The starting design was a 79-residue minibinder that laid a strand, a loop and two helices against a BC1872 family protein from Bacillaceae, possibly just one domain of it. All structures and changes in binding described here were predicted, not measured.

Target sequence: MENCWSKMTVEEKNLVIARDVLRFKCFETIEGLNWYRKHYDLGQWRYFTRLSDAIDLSERMLKGSSIDFQVLISKDKYEITIITAKDKTPLFKTEGSTLPEVICLAALYLNDIAIEYCSLPIK

Starting binder: QNEIIINWRFDPGKKGGGEIDEEAIRSLLELLEVIFAKNPEDREDILKIMRKLEKRYKLSEEVKKALERLKKKLRKSKR

Folding the sequences together gives this model.
Amino acid sequence: MENCWSKMTVEEKNLVIARDVLRFKCFETIEGLNWYRKHYDLGQWRYFTRLSDAIDLSERMLKGSSIDFQVLISKDKYEITIITAKDKTPLFKTEGSTLPEVICLAALYLNDIAIEYCSLPIK
Amino acid sequence: QNEIIINWRFDPGKKGGGEIDEEAIRSLLELLEVIFAKNPEDREDILKIMRKLEKRYKLSEEVKKALERLKKKLRKSKR
């Protein structure tokens, strides 16, 4: 059975990350959604597809935290495991076809956003 | 089996520190090298990530050498 996250478009996934995980405000432009924090235009972030944006997301999730990400790369998939930094205890594990995808899924977990019940973005 | 850990522990108190976690940076560089081998089209994003690391952190000579080695790989494959 498909979950709400898997039914989202790429743009909807990016919005959920920016709005619900990072708590940015966003504004729609002719080129897509732009993200703001306070007075600063952060531009267009594509957490689900752009590697550099996904790595920035992971940095934000890990900074000052007691957890690390562990990534296993194989021929056909990426696995991400959230572990405690101190004793390497696994807390959450998931997989996907790309690194940005598994980082987004880990970020959702860390912010208690269930993929089965994610709100669809307002268009 | 290729296992790569991204470690972003940059808080002074996280591991008794105050020091930059250079192992986390080296792990990220290993990850980026594997990603590049699988997806050469990520070249520009990988370069962007590397520039951010150099800008944000005071890096040891060991880490700087690792960065330069990866940059050379990215430049050679363009040709």

Residues below are the binder's unless identified as the target's. The N-terminal strand ran beside the target's strand around Gln70, and the next loop set Trp8 against target Ile55 and Ser58, with Arg9 forming a salt bridge to target Asp68. The first helix covered target Ile73, Tyr78 and Leu99. The second lay along the target helix running from Leu51 to Glu59. Each variant was compared with the reference, meaning the best design up to that point.

W8H/K38F left predicted binding about the same. His8 gave up the tryptophan's contact with target Ile55, but hydrogen-bonded to target Ser58, touched target Leu62 and made a backbone bond with target Phe69. Phe38 stayed against target Ile73 but could not supply the lysine's hydrogen bonds to the backbone of target Ser74 and Lys75. Gains and losses may have cancelled, and the starting design remained the reference.

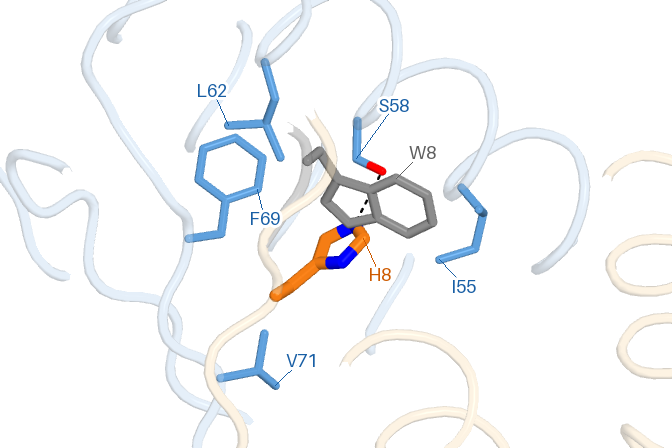
W8H near target Ile55, Ser58, Leu62 and Phe69, with the old side chain in gray, the new one in orange and target residues in blue. Each close-up shows one of several predicted models, with close polar atoms joined by dashes; only those that persist from model to model count as bonds in the text.

V34Y/D45T had a strongly negative effect on predicted binding. No reliable bound arrangement emerged. Val34 had rested against target Ile73, where a tyrosine may be too bulky. Asp45 had hydrogen-bonded to target Ser52 and the backbone of target Leu51, which a shorter, uncharged threonine might not manage. Either edit could have been responsible.

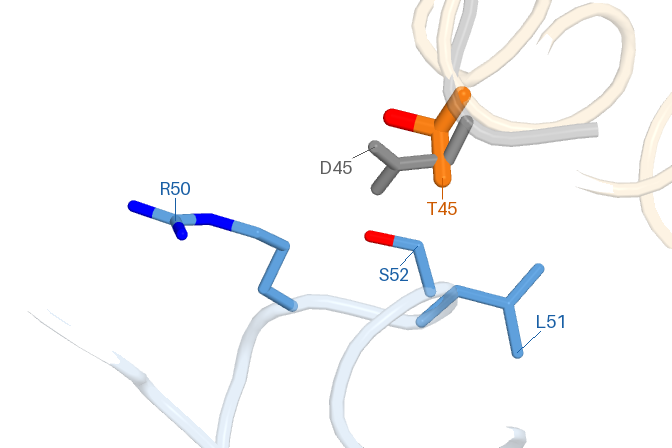
D45T beside target Arg50, Leu51 and Ser52.

The binder with D45T/K52H/R56G was predicted to fall far short of the reference. It too could not be placed with confidence. Besides replacing Asp45 again, it removed the positive side chains behind the salt bridges from Lys52 to target Asp56 and from Arg56 to target Glu59. Glycine also tends to destabilize helices. D45T was common to both unplaced variants, which made it a suspect without isolating it.

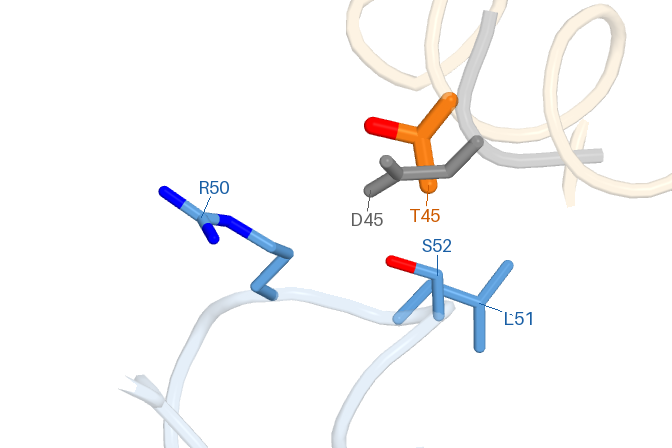
The D45T site with target Arg50, Leu51 and Ser52.

With K38R/R56K, the target was expected to find an essentially unchanged partner. Both edits conserved the positive charge. Arg38 retained the lysine's contacts and added a hydrogen bond to target Tyr78, while Lys56 kept the salt bridge to target Glu59. Either basic residue seemed able to serve at these sites, and the reference stayed as it was.

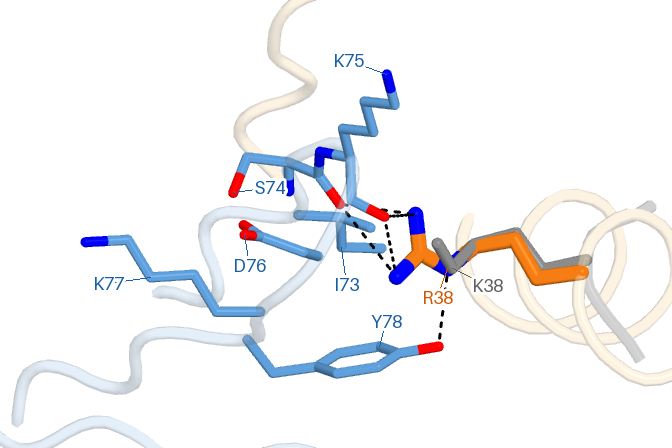
K38R among target Ile73, Ser74, Lys75 and Tyr78.

L32F/D42L/I49L gave much poorer predicted binding. The complex was too uncertain for new contacts to be read. All three original residues had been near target Leu51: Leu32 only grazed it, Asp42 lay against it, and Ile49 covered it along with target Ser52 and Ile55. Reshaping so much of one patch may have spoiled the fit, even though every replacement was hydrophobic.

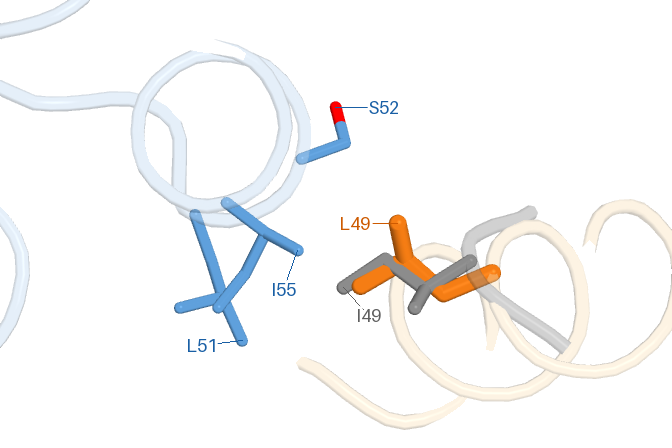
I49L facing target Leu51, Ser52 and Ile55.

The computed effect of R9G/I49F on binding was negative. Glycine lost the salt bridge to target Asp68 and left only faint contact there. Phe49 still met target Ser52 and Ile55 but no longer Leu51, so a larger hydrophobic side chain covered less of the patch. Both losses were plausible causes.

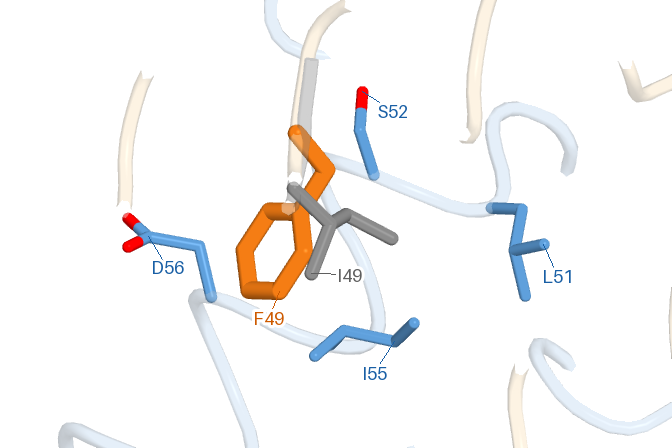
I49F with target Leu51, Ser52, Ile55 and Asp56.

The W8Y/K48E binder was predicted to outbind the reference. Tyr8 left target Ile55, hydrogen-bonded to target Ser58, lay against target Leu62 and Phe69, and made a backbone bond with the latter. Glu48 settled onto target Ser52, which the lysine had only brushed. A ring bearing a polar group plausibly suited the mixed surface around position 8, although histidine had made similar contacts without a net gain in its variant. Neither edit could be credited alone, and both were carried into the new reference.

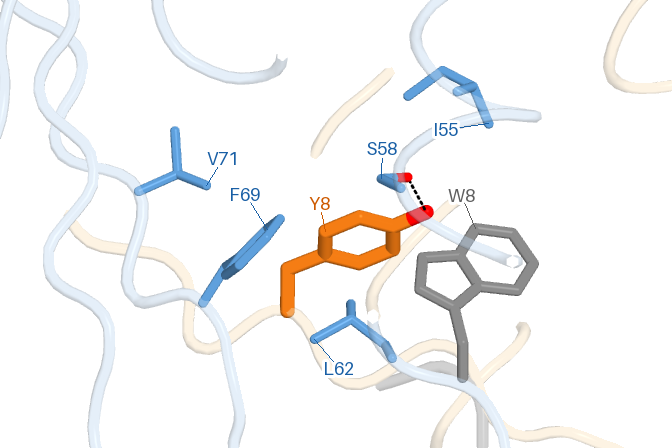
W8Y near target Ile55, Ser58, Leu62 and Phe69, with the old binder overlaid on the new pose.

D11N/I49R made the binder a much looser partner in the model. Asn11 merely moved a hydrogen bond from the backbone of target Gly64 to that of Ser65. Arg49 formed salt bridges with target Asp56 and Glu59 and still touched target Ile55, but abandoned target Leu51 and Ser52. The new charge pairs, which must compete with water, may have been a poor exchange for a close nonpolar fit.

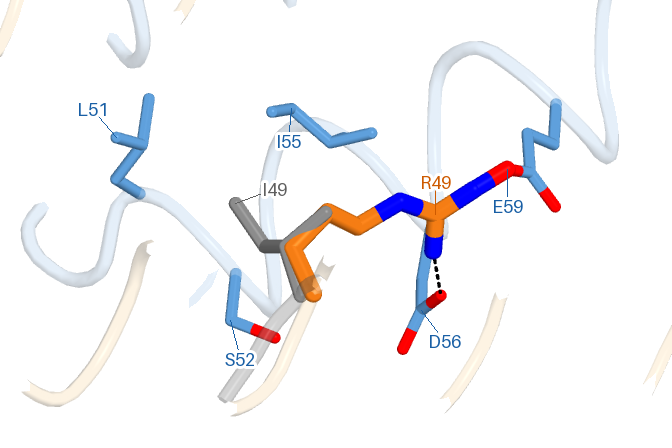
I49R alongside target Leu51, Ser52, Ile55, Asp56 and Glu59.

E3Q/F10M/R56K brought improved predicted binding. Glu3 had hardly engaged the target, whereas Gln3 lay against target Gln70 and hydrogen-bonded to it, as two amides readily can. Met10 lost the phenylalanine's contacts with target Glu59 and Leu62, and Lys56 kept the salt bridge to target Glu59 but not the arginine's link to target Asp56.

The strand pairing also slid by two residues, so that Asn2, Ile4 and Ile6 made backbone bonds with target Ile73, Val71 and Phe69, respectively. This new register may have explained the gain, though no edit was isolated. All three were kept, and this variant became the reference.

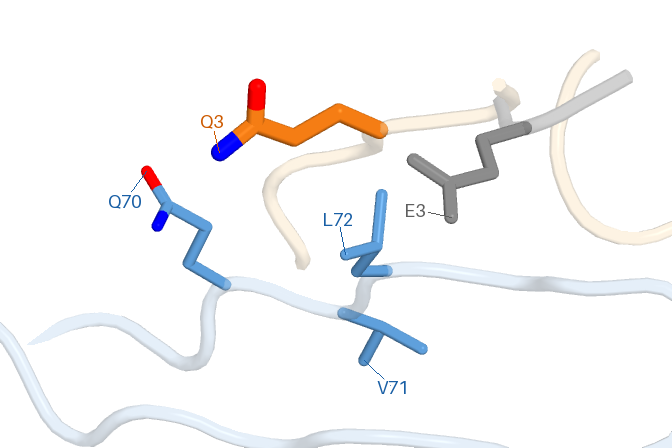
E3Q next to target Gln70, Val71 and Leu72, with the old binder overlaid on the new pose.

The effect of N39Y/K52R on modelled binding was roughly neutral. Asn39 had made no lasting contact, while Tyr39 reached target Tyr78. Arg52, replacing a lysine that by now only skimmed the target, formed a salt bridge to target Asp53 and a hydrogen bond to the backbone of target Ser52. However, Ile35 and Lys38 lost touch with target Tyr78, so the new ring may simply have displaced existing contacts. The edits were not kept.

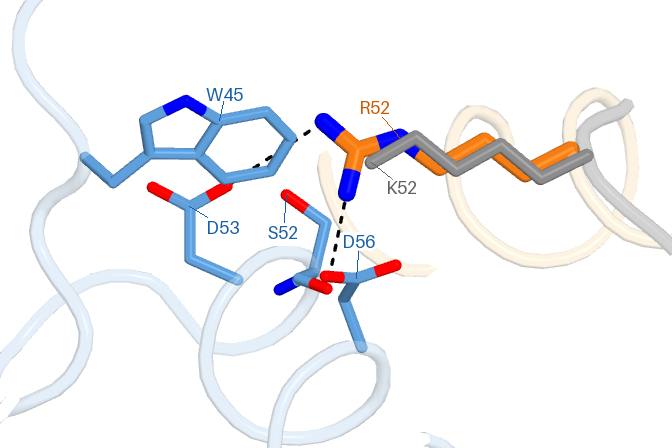
K52R near target Trp45, Ser52, Asp53 and Asp56.

The binder carrying N7L/M10Q was computed to underperform the reference by a wide margin. Asn7 had rested against target Asp68, whereas Leu7 made a backbone bond with target Phe69, previously the partner of Ile6. Gln10, like the methionine, touched the target only lightly. Asn2 and Ile4 lost their backbone bonds and Gln3 its packing against target Gln70, suggesting that these loop edits had disturbed the adjoining strand.

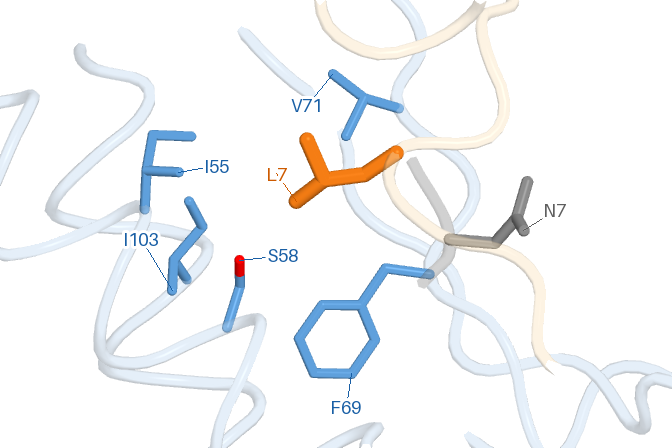
N7L with target Ile55, Ser58, Phe69 and Val71, the old binder overlaid on the new pose.

With I6V/N39Y/K52R, the target was predicted to have a looser partner. Since N39Y/K52R had been neutral on the same reference, the decline pointed to I6V. Ile6 had sat against target Leu62 and Val71. Valine, one carbon smaller, lost that packing and made its backbone bond with target Val71 instead of Phe69. The binder moved and the strand returned to its earlier register, so the isoleucine probably helped hold the newer one.

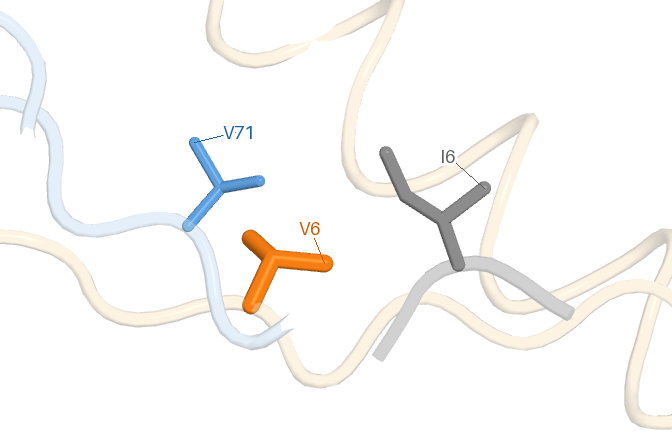
I6V beside target Val71, with the old binder overlaid on the new pose.

I6V/Y57W/R79Q resulted in far poorer predicted binding. Val6 again traded the isoleucine's contacts for a backbone bond with target Val71. Tyr57 had lain against target Glu59 and hydrogen-bonded to it, but tryptophan, bulkier and without the hydroxyl, made no persistent contact. Position 79 stayed clear of the target as either residue.

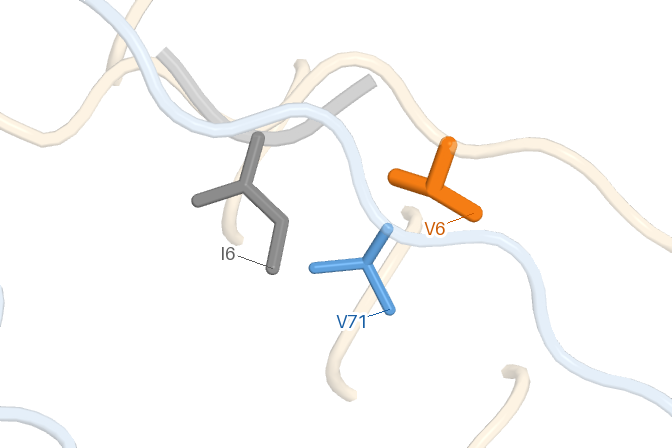
The I6V site and target Val71, with the old binder overlaid on the new pose.

P12R/I49V/M50L had a negative effect on expected binding. Arg12 gained a salt bridge to target Asp68 where proline had made no stable contact, and position 50 remained out of the interface. The smaller Val49 kept target Ser52 and Ile55 but lost Leu51. The binder also shifted, with Ile4 again paired to target Ile73. Lost packing or the changed register may have outweighed the added salt bridge.

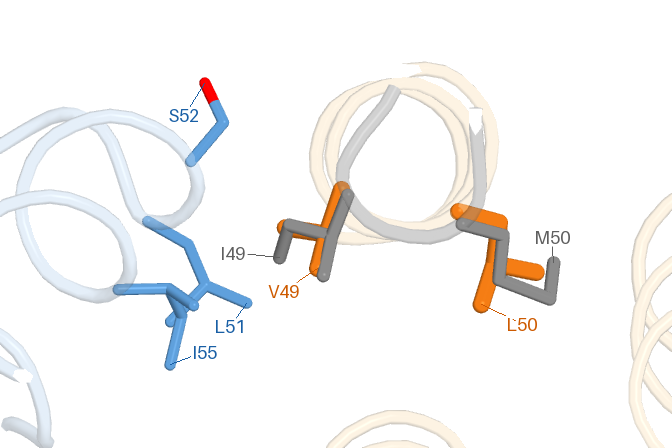
I49V and M50L, shown with target Leu51, Ser52 and Ile55.

The I49K/Y57E binder trailed the reference by a large margin in the prediction. Lys49 behaved like the earlier arginine, pairing with target Asp56 and Glu59 while letting go of target Leu51 and Ser52. Glu57 lost the tyrosine's hold on target Glu59, whose like charge would be expected to repel it.

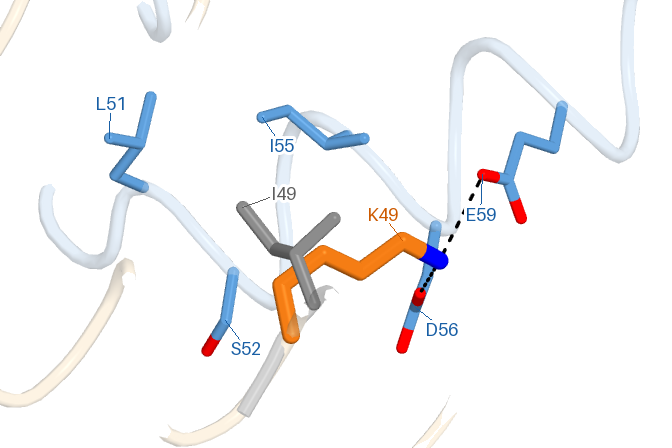
I49K among target Leu51, Ser52, Ile55, Asp56 and Glu59.

I4A/R9F/L31I was expected to give the target a much looser partner. Arg9 had bridged to target Asp68 and hydrogen-bonded to the backbone of target Ser65 and Ile67. Phenylalanine could do neither and only grazed the surface. Ile31 largely lost the leucine's contact with target Leu99, and Ala4 paired with target Ile73 rather than Val71 as the binder moved. With three regions changed, the cost could not be apportioned.

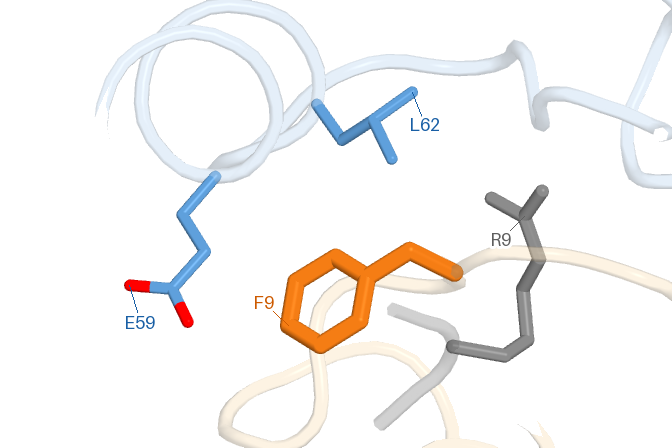
R9F near target Glu59 and Leu62, with the old binder overlaid on the new pose.

I6V/Y57W led to much poorer computed binding. Val6 paired with target Val71, the binder moved into its earlier strand register, and Trp57 failed to replace the tyrosine's hydrogen bond to target Glu59. R79Q was therefore not needed for the earlier large decline. Both variants with Y57W fell further than I6V/N39Y/K52R, suggesting that losing Tyr57 carried its own cost.

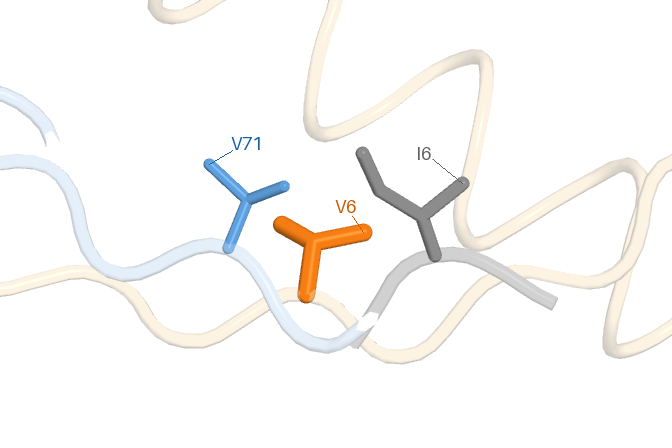
I6V and target Val71, with the old binder overlaid on the new pose.

The predicted effect of Q1N/K52L on binding was strongly negative. Position 1 made only glancing contact before and after, and Leu52 lost the lysine's faint contact with target Ser52 and Asp56. Elsewhere, Arg9 lost its hydrogen bond to the backbone of target Ile67, and Ile35 left target Tyr78. Removing a positive charge near an acidic surface might have mattered, but the contacts did not explain so large a drop.

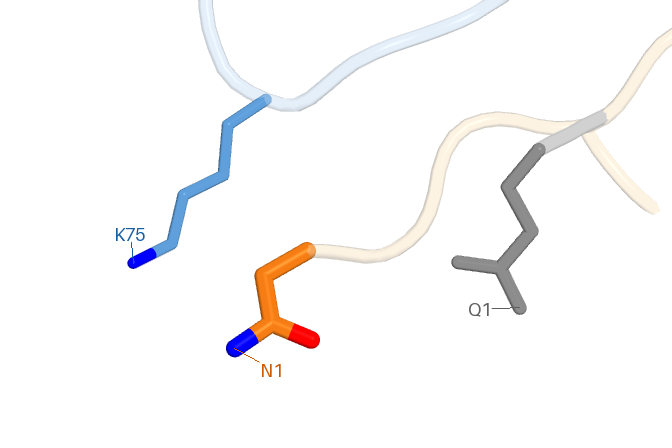
Q1N beside target Lys75, with the old binder overlaid on the new pose.

The best design overall carried E3Q/W8Y/F10M/K48E/R56K. It was predicted to bind far better than the starting design, with a confidently modelled interface.

Final binder: QNQIIINYRMDPGKKGGGEIDEEAIRSLLELLEVIFAKNPEDREDILEIMRKLEKKYKLSEEVKKALERLKKKLRKSKR

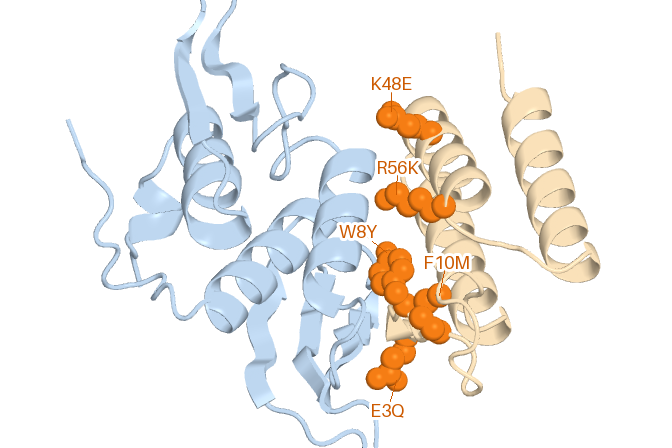
The final complex, with the target in pale blue, the binder in pale orange and side chains that differ from the start as orange spheres.

For this target, the predictions favored a binder strand paired with target Phe69, Val71 and Ile73, with Gln3 meeting target Gln70 and isoleucine rather than valine at position 6, against target Leu62 and Val71. In the loop, they favored a hydrogen-bonding ring at position 8 for target Ser58 and arginine at position 9 for target Asp68. On the first helix, nonpolar Leu31, Val34 and Ile35 covered the patch formed by target Ile73, Tyr78 and Leu99, while position 38 tolerated several large side chains.

Along the target's helix, the favored set was Asp45 and Glu48 near target Ser52, Ile49 spanning target Leu51, Ser52 and Ile55, and a basic residue at position 56 with Tyr57 for target Glu59. Every variant that replaced Ile6, Arg9, Asp45, Ile49 or Tyr57 was predicted to bind worse, as were those that removed the positive charge at position 52, although these edits always came with others. The predictions argued against trading snug nonpolar contact for extra salt bridges, especially at position 49, and against edits that pulled the strand out of its final register.